Fitting a nanobody to an archaeal winged helix protein

The surface this nanobody covers is mostly helical, a patch of phenylalanines and other oily side chains mixed with polar ones. It belongs to an ArnR1-like winged helix-turn-helix domain-containing protein from Archaea.

Target sequence: MGIMGDILNVTADGGREGIIVSAISRKANLSHYAVLDKCEKLVEAGLVESVKNDRNRVFQITEKGLQFFQEFKRFQGLVESMNLRY

Starting nanobody: QLQLVESGGGLVQPGGSLRLSCEASGFTVSKVNNYWYRQAPGKQRELVAFIFLLDMIAYADSVKGRFTISRDNAKNTVYLQMNSLRPEDTAIYYCVTVDITDTGSTEYWGKGTPVTVSS

Predicted starting complex, target first:
Amino acid sequence: MGIMGDILNVTADGGREGIIVSAISRKANLSHYAVLDKCEKLVEAGLVESVKNDRNRVFQITEKGLQFFQEFKRFQGLVESMNLRY
Amino acid sequence: QLQLVESGGGLVQPGGSLRLSCEASGFTVSKVNNYWYRQAPGKQRELVAFIFLLDMIAYADSVKGRFTISRDNAKNTVYLQMNSLRPEDTAIYYCVTVDITDTGSTEYWGKGTPVTVSS
């Protein structure tokens, strides 16, 4: 699973409430810059959406993003996809 | 019209190499998910490799280290480089594209290109 897969996995775990950049950075073990760069690309591709609340920019996985991530995991086999669920 | 055309299959000896091409028309390969499937006679179709948008790539365990999937956006073509070929790689290879939208997904299949690995 690459950097994009790790971010999608963490974003999917954020559920309908979404997840902020600092939480993604910590959970995926990535720099703040790397998270922002990859999240912008995921938003551009329609897999994640960016929502601004009062204090924070929150990233939420889209329905397209969930289908995309499920398809990606299906191919990698059960053992590898289980490691990516967190 | 949306179309996928595979080419590059053929007869090759064990240990040899082939490069399969899948030329797309009617859509842009870099904006969709692209797959290579194969089906041997009397067996179920199996997923071999894929390259998703944003260059997310994965391979079946049986082909890791031997096969490489890639994309040439200028030619709107997806490739499968197959090295160290074995008799068990004998199959019809299909190029598949899946466009995922909010309301579902649409699959497009090529007609397949046969690959035979035998001495």

Residues are numbered sequentially, not by an antibody scheme. At the start, the binder's CDR2 loop lays Phe50, Phe52 and Met56 across target Phe68, Phe72 and Phe75, with CDR1 and CDR3 touching nearby. Every structure here, and every gain, loss or lack of change, is computed rather than measured. Each mutant is made from and compared with the working design, the best so far.

What happens with tryptophan in place of Phe50 and methionine in place of Tyr59, both in CDR2?

Prediction: The mutant ranks lower and is dropped. It cannot be placed reliably on the target. Phe50 lies against target Phe72 and Phe75, while Tyr59 makes no lasting contact, so the bulkier tryptophan is the likelier culprit, though neither swap is tested alone.

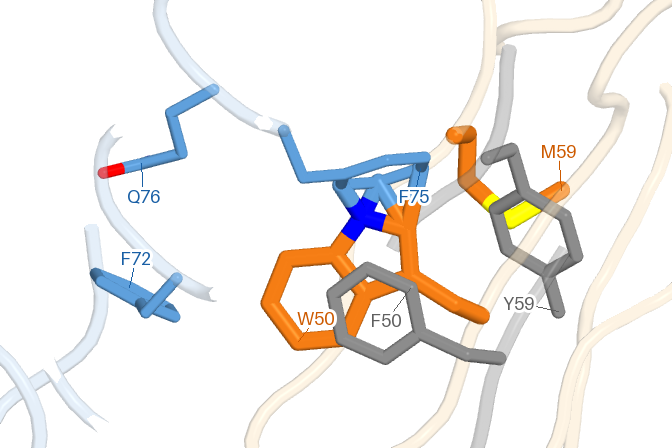
Tryptophan in place of Phe50 and methionine in place of Tyr59, with old side chains gray, new ones orange, and target Phe72, Phe75 and Gln76 blue. Here and below, any dashes link polar atoms that lie close in one sampled model; the text counts only contacts that most of the models share.

How does leucine in place of Ala58, in CDR2, fare?

Prediction: It scores below the working design, so alanine stays. Ala58 only grazes target Gln76, and the mutant's binding position is uncertain. There may be too little room here for leucine.

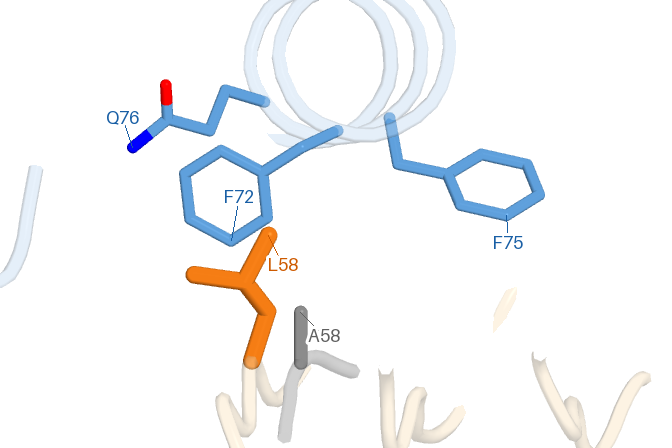
Leucine in place of Ala58, near target Phe72, Phe75 and Gln76.

What about glycine in place of Thr101, in CDR3?

Prediction: This mutant ranks higher and becomes the working design. Threonine brushes target Gln67 and glycine has no stable partner, so contacts do not explain the gain. Glycine may let the loop bend more comfortably.

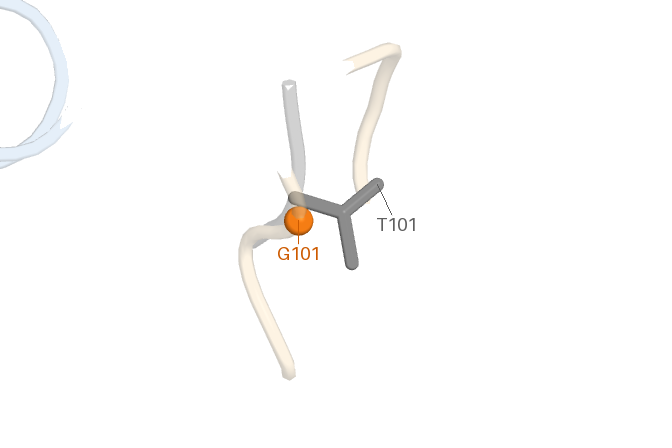
Glycine in place of Thr101, with the old binder overlaid on the new pose.

What comes of valine in place of Leu54 in CDR2, with lysine in place of Val98 and serine in place of Thr103 in CDR3?

Prediction: The trio is predicted to boost binding, and all three are kept. Val54 retains leucine's contacts with target Met4 and Leu42 and adds target Leu47, suggesting that a compact branched side chain suits this oily spot. Neither CDR3 position holds the target steadily before or after. Elsewhere, binder Asp61 trades contact with target Asn83 for hydrogen bonds to target Val79 and Ser81.

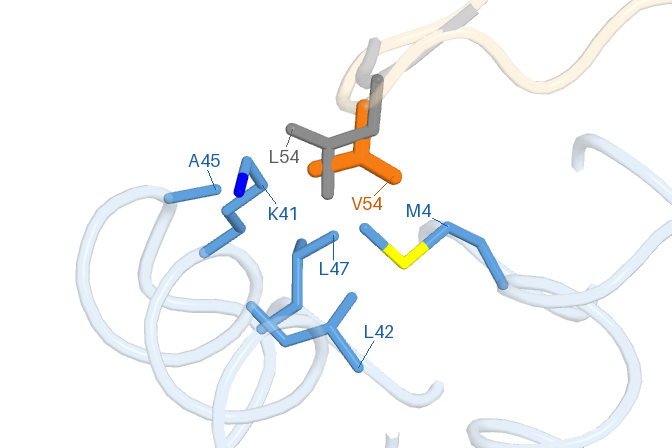
Valine in place of Leu54, among target Met4, Lys41, Leu42, Ala45 and Leu47.

What if CDR2 takes methionine in place of Ile57 and glycine in place of Ala58, while CDR3 takes alanine in place of Ile100 and arginine in place of Thr106?

Prediction: The mutant scores above the working design and replaces it. Ile100 rests on target Glu71, whereas Ala100 only skims target Lys64. Position 57 still grazes target Phe72, position 58 loses its faint contacts, and position 106 remains unengaged. Binder Asp61 shifts its hydrogen bonding to target Asn83. Removing an oily group from beside a charged glutamate may help, but no single swap can be credited.

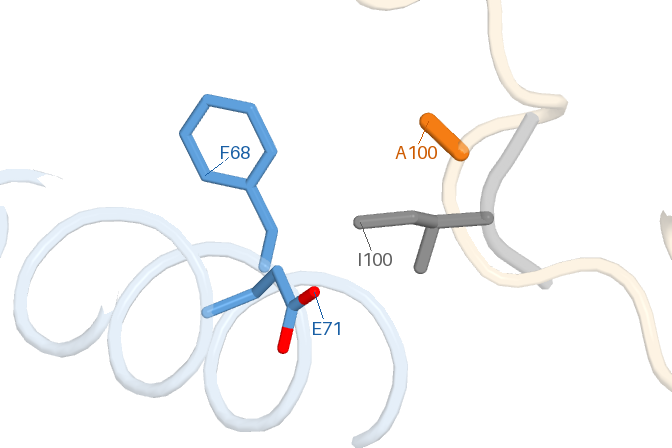
Alanine in place of Ile100, near target Phe68 and Glu71.

How does CDR3 respond to tyrosine in place of Ala100?

Prediction: The swap is predicted to diminish binding, and alanine is retained. Where alanine hardly reaches the target, tyrosine presses against target Lys64, Gln67 and Phe68 and hydrogen bonds to their backbone. The added contacts do not explain the loss, though fitting the large ring may strain the loop.

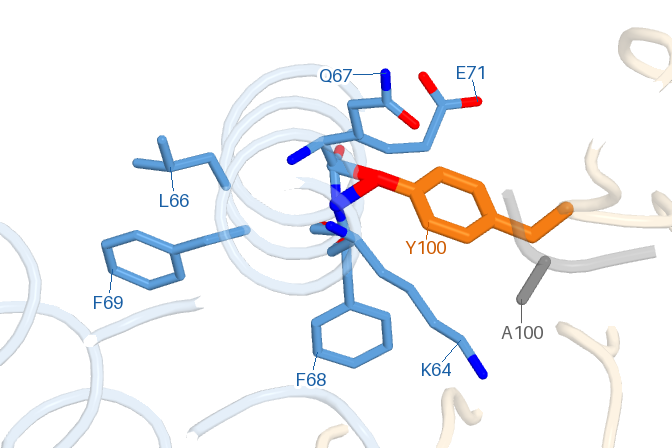
Tyrosine in place of Ala100, beside target Lys64, Gln67, Phe68 and Glu71.

What does leucine in place of Val54 do on its own?

Prediction: It ranks lower, so valine stays. Leucine reaches target Lys41 as well as Met4 and Leu42, but binder Met56 loses touch with target Gly5 and Phe69, and binder Asp61 loses its bond to target Asn83. The longer side chain may nudge its CDR2 neighbor out of position.

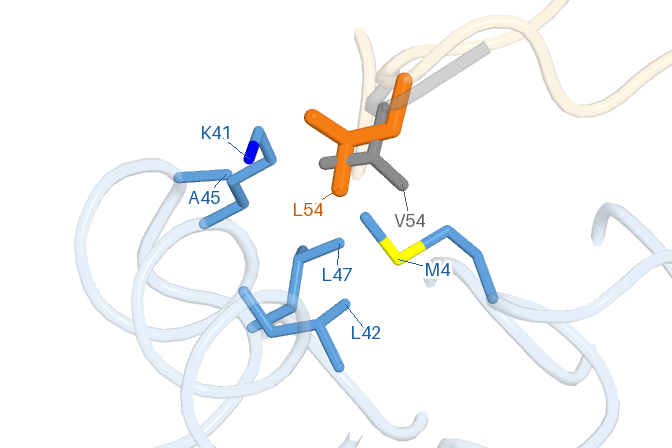
Leucine in place of Val54, among target Met4, Lys41, Leu42, Ala45 and Leu47.

And serine in place of Tyr35, in CDR1?

Prediction: Serine scores above tyrosine and is carried forward. The tyrosine ring leans on target Phe75, which serine scarcely reaches. In exchange, binder Asn33 settles against target Phe68, and the binder's framework Leu47 meets target Leu78. Removing the ring may let the surrounding surface sit closer.

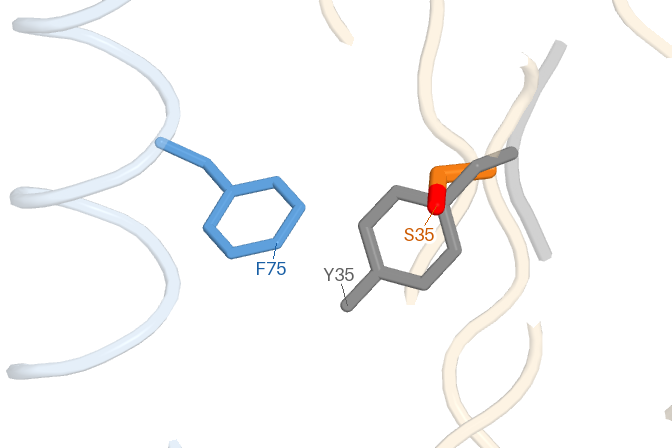
Serine in place of Tyr35, next to target Phe75.

What follows from leucine in place of both Phe52 and Val54 in CDR2, plus isoleucine in place of Ala100 and threonine in place of Gly101 in CDR3?

Prediction: The mutant ranks far lower and is discarded. Leu52 still meets target Phe68, Phe72 and Phe75, but has no aromatic ring and misses target Glu71. Leu54 and Ile100 gain contacts, while binder Phe50 loses target Gln76 and Val79. Leu54 and Thr101 have each trailed in single comparisons, so the loss cannot be pinned on position 52.

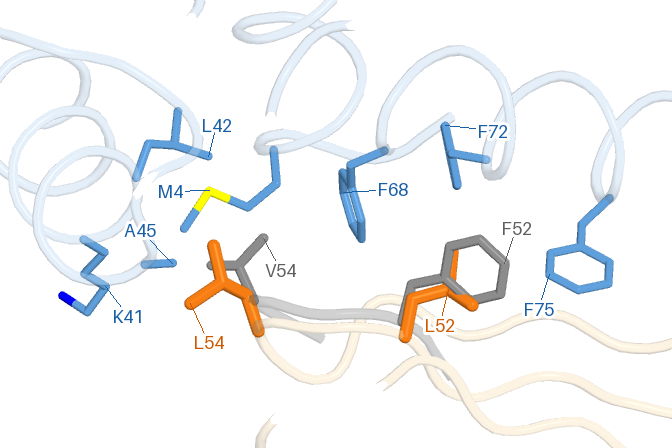
Leucine in place of Val54 and Phe52, with target Met4, Leu42, Phe68, Phe72 and Phe75.

How about one swap per loop: valine in place of Asn33, threonine in place of Leu53 and asparagine in place of Asp102?

Prediction: Together they score far below the working design, and none is kept. No dependable complex emerges. Beforehand, Asn33 and Leu53 both cover target Phe68, Leu53 also meets target Leu47, and Asp102 brushes target Gln67. Disturbing the cover over that phenylalanine is a plausible cause.

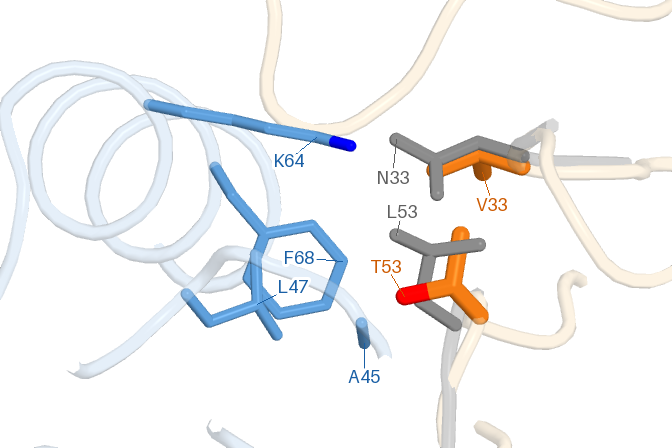
Threonine in place of Leu53 and valine in place of Asn33, overlaid on the earlier pose by target Ala45, Leu47, Lys64 and Phe68.

What is the effect of glycine in place of Phe50 and leucine in place of Met56 in CDR2, with glycine in place of Asp102 in CDR3?

Prediction: These swaps are predicted to diminish binding sharply and are left behind. The mutant has no trustworthy pose. In the working design, Phe50 spans target Phe72, Phe75, Gln76 and Val79, and Met56 nestles among target Met4, Leu8, Phe68, Phe69 and Phe72. Glycine removes the ring entirely, and branched leucine may not fit where flexible methionine does.

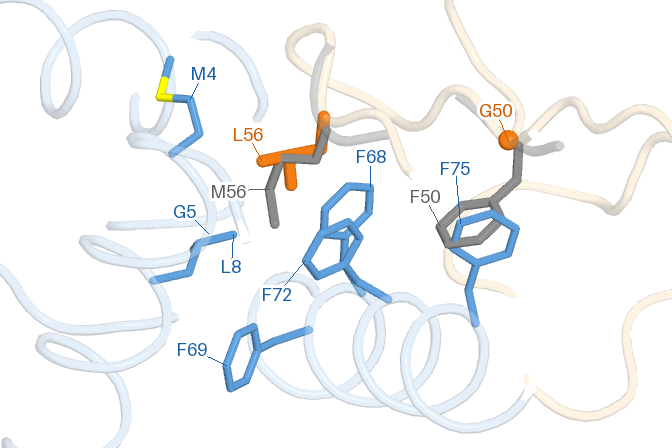
Leucine in place of Met56 and glycine in place of Phe50, with target Met4, Leu8, Phe68, Phe72 and Phe75.

What happens with asparagine in place of both Val32 in CDR1 and Ser103 in CDR3?

Prediction: The pair ranks higher and joins the working design. Asn103 keeps serine's backbone hydrogen bond to target Gln67, rests against that residue, and adds bonds to its backbone and to target Gln70. Position 32 has no steady partner either way, and binder Asp61 lets go of target Ser81. An amide can both donate and accept hydrogen bonds, which makes Asn103 the likelier contributor, though it is not tested alone.

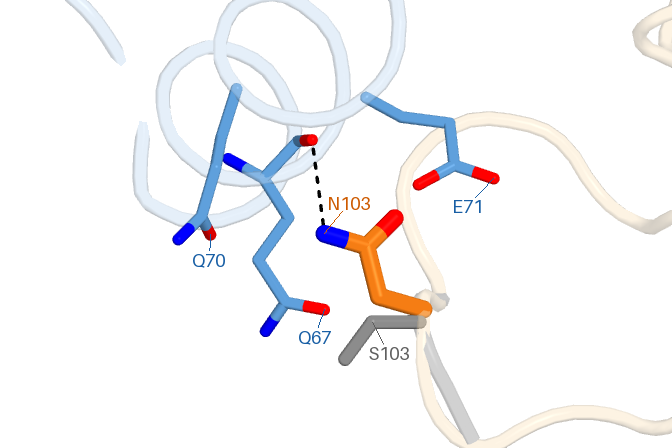
Asparagine in place of Ser103, beside target Gln67, Gln70 and Glu71.

How does leucine in place of Asn33, in CDR1, compare?

Prediction: It scores far below the working design, which keeps asparagine. Asn33 sits against target Phe68, and with leucine the binder's placement becomes unreliable. Although the partner is oily, the position seems to need asparagine's particular shape or polarity.

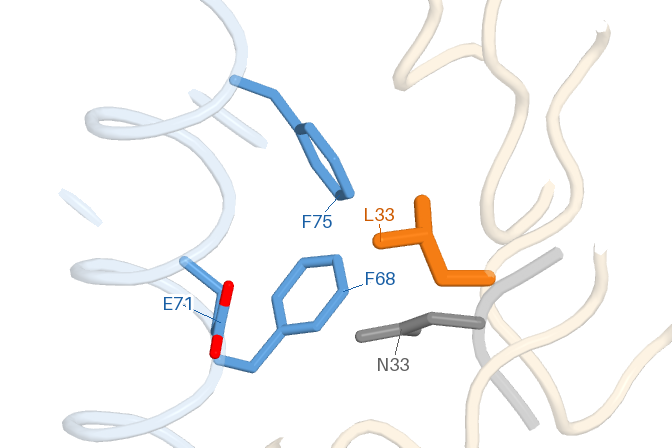
Leucine in place of Asn33, near target Phe68, Glu71 and Phe75.

What about tyrosine in place of Phe52 and asparagine in place of Tyr59, both in CDR2?

Prediction: The mutant ranks much lower and is set aside. Its contacts are uncertain. Phe52 is surrounded by target Phe68, Glu71, Phe72 and Phe75, whereas Tyr59 just skims target Val79. Burying a hydroxyl among those rings could be costly, although losing Tyr59 might also unsettle the nanobody itself.

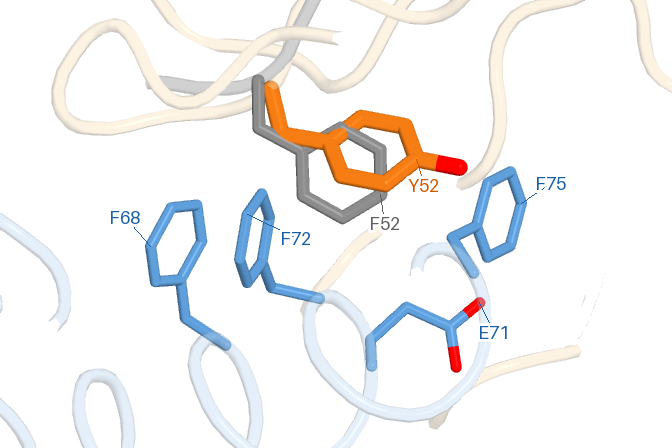
Tyrosine in place of Phe52, overlaid on the earlier pose by target Phe68, Glu71, Phe72 and Phe75.

What comes of aspartate in place of both Phe50 and Met56 in CDR2, with asparagine in place of Gly101 in CDR3?

Prediction: This set is predicted to diminish binding greatly and is not adopted. No convincing pose is found. Phe50 and Met56 share target Phe72 and its oily surroundings, where short, charged aspartates would probably shed water with little in return. Asparagine also adds bulk where Gly101 passes close to target Lys64, Gln67 and Phe68.

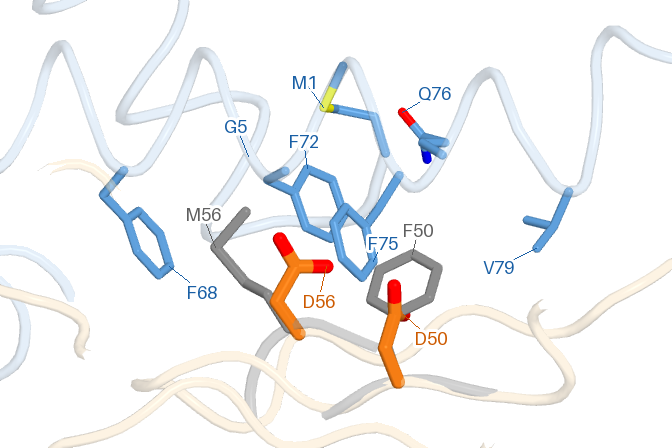
Aspartate in place of Met56 and Phe50, overlaid on the earlier pose by target Phe68, Phe72, Phe75 and Val79.

How do glutamate in place of Asn33, isoleucine in place of both Phe52 and Leu53, and serine in place of Ala100 fare across the three loops?

Prediction: They score far below the working design, which stands. The mutant cannot be positioned with confidence. All four original residues touch target Phe68, Ala100 only lightly, so the swaps probably spoil the fit around that ring, though their separate effects are unknown.

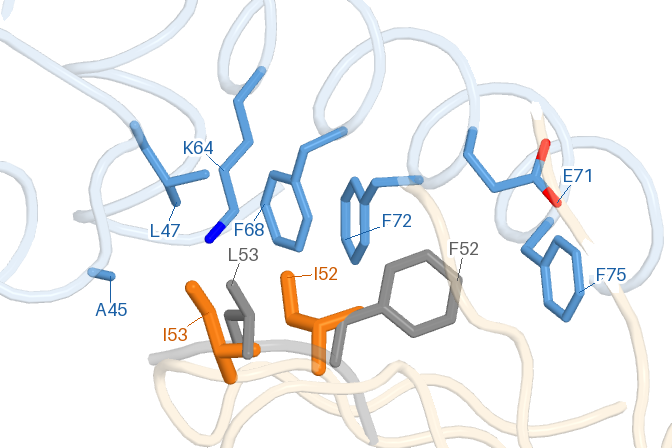
Isoleucine in place of Phe52 and Leu53, overlaid on the earlier pose by target Leu47, Phe68, Phe72 and Phe75.

The best design overall is the mutant that introduces Asn32 and Asn103, and it ranks far higher than the start. It also carries Ser35, Val54, Met57, Gly58, Lys98, Ala100, Gly101 and Arg106, and its interface is confidently predicted.

Final sequence: QLQLVESGGGLVQPGGSLRLSCEASGFTVSKNNNSWYRQAPGKQRELVAFIFLVDMMGYADSVKGRFTISRDNAKNTVYLQMNSLRPEDTAIYYCVTKDAGDNGSREYWGKGTPVTVSS

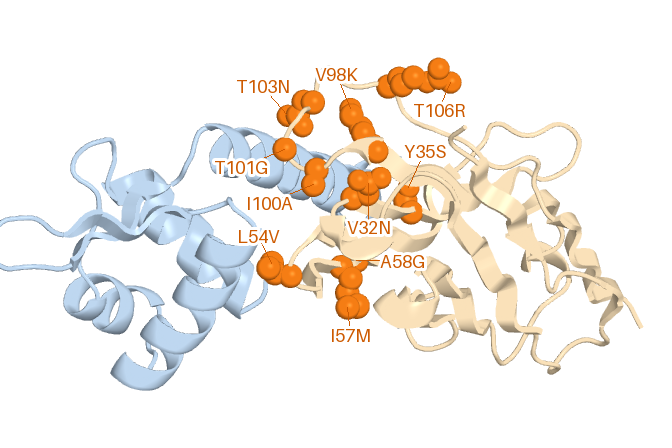
The final complex, with the target pale blue, the binder pale orange and side chains that differ from the start as orange spheres.

Against this target, the predictions favor an oily CDR2 core. Binder Phe50 and Phe52 supply aromatic rings for the strip of target Phe68, Phe72 and Phe75, flanked by binder Leu53 and framework Leu47. Flexible Met56 and compact Val54 extend the binder's reach to target Met4, Leu8 and Leu42.

Around that core they favor polar binder residues: Asn33 against target Phe68, Asn103 bonded to target Gln67 and Gln70, and Lys98, which forms a salt bridge with target Glu71 in the final model. Small side chains are preferred at binder positions 35, 58, 100 and 101. The changes to avoid are leucine at 33, 54 or 58, tyrosine at 100 and, judging only from combined swaps, replacing Phe50, Phe52, Leu53 or Met56.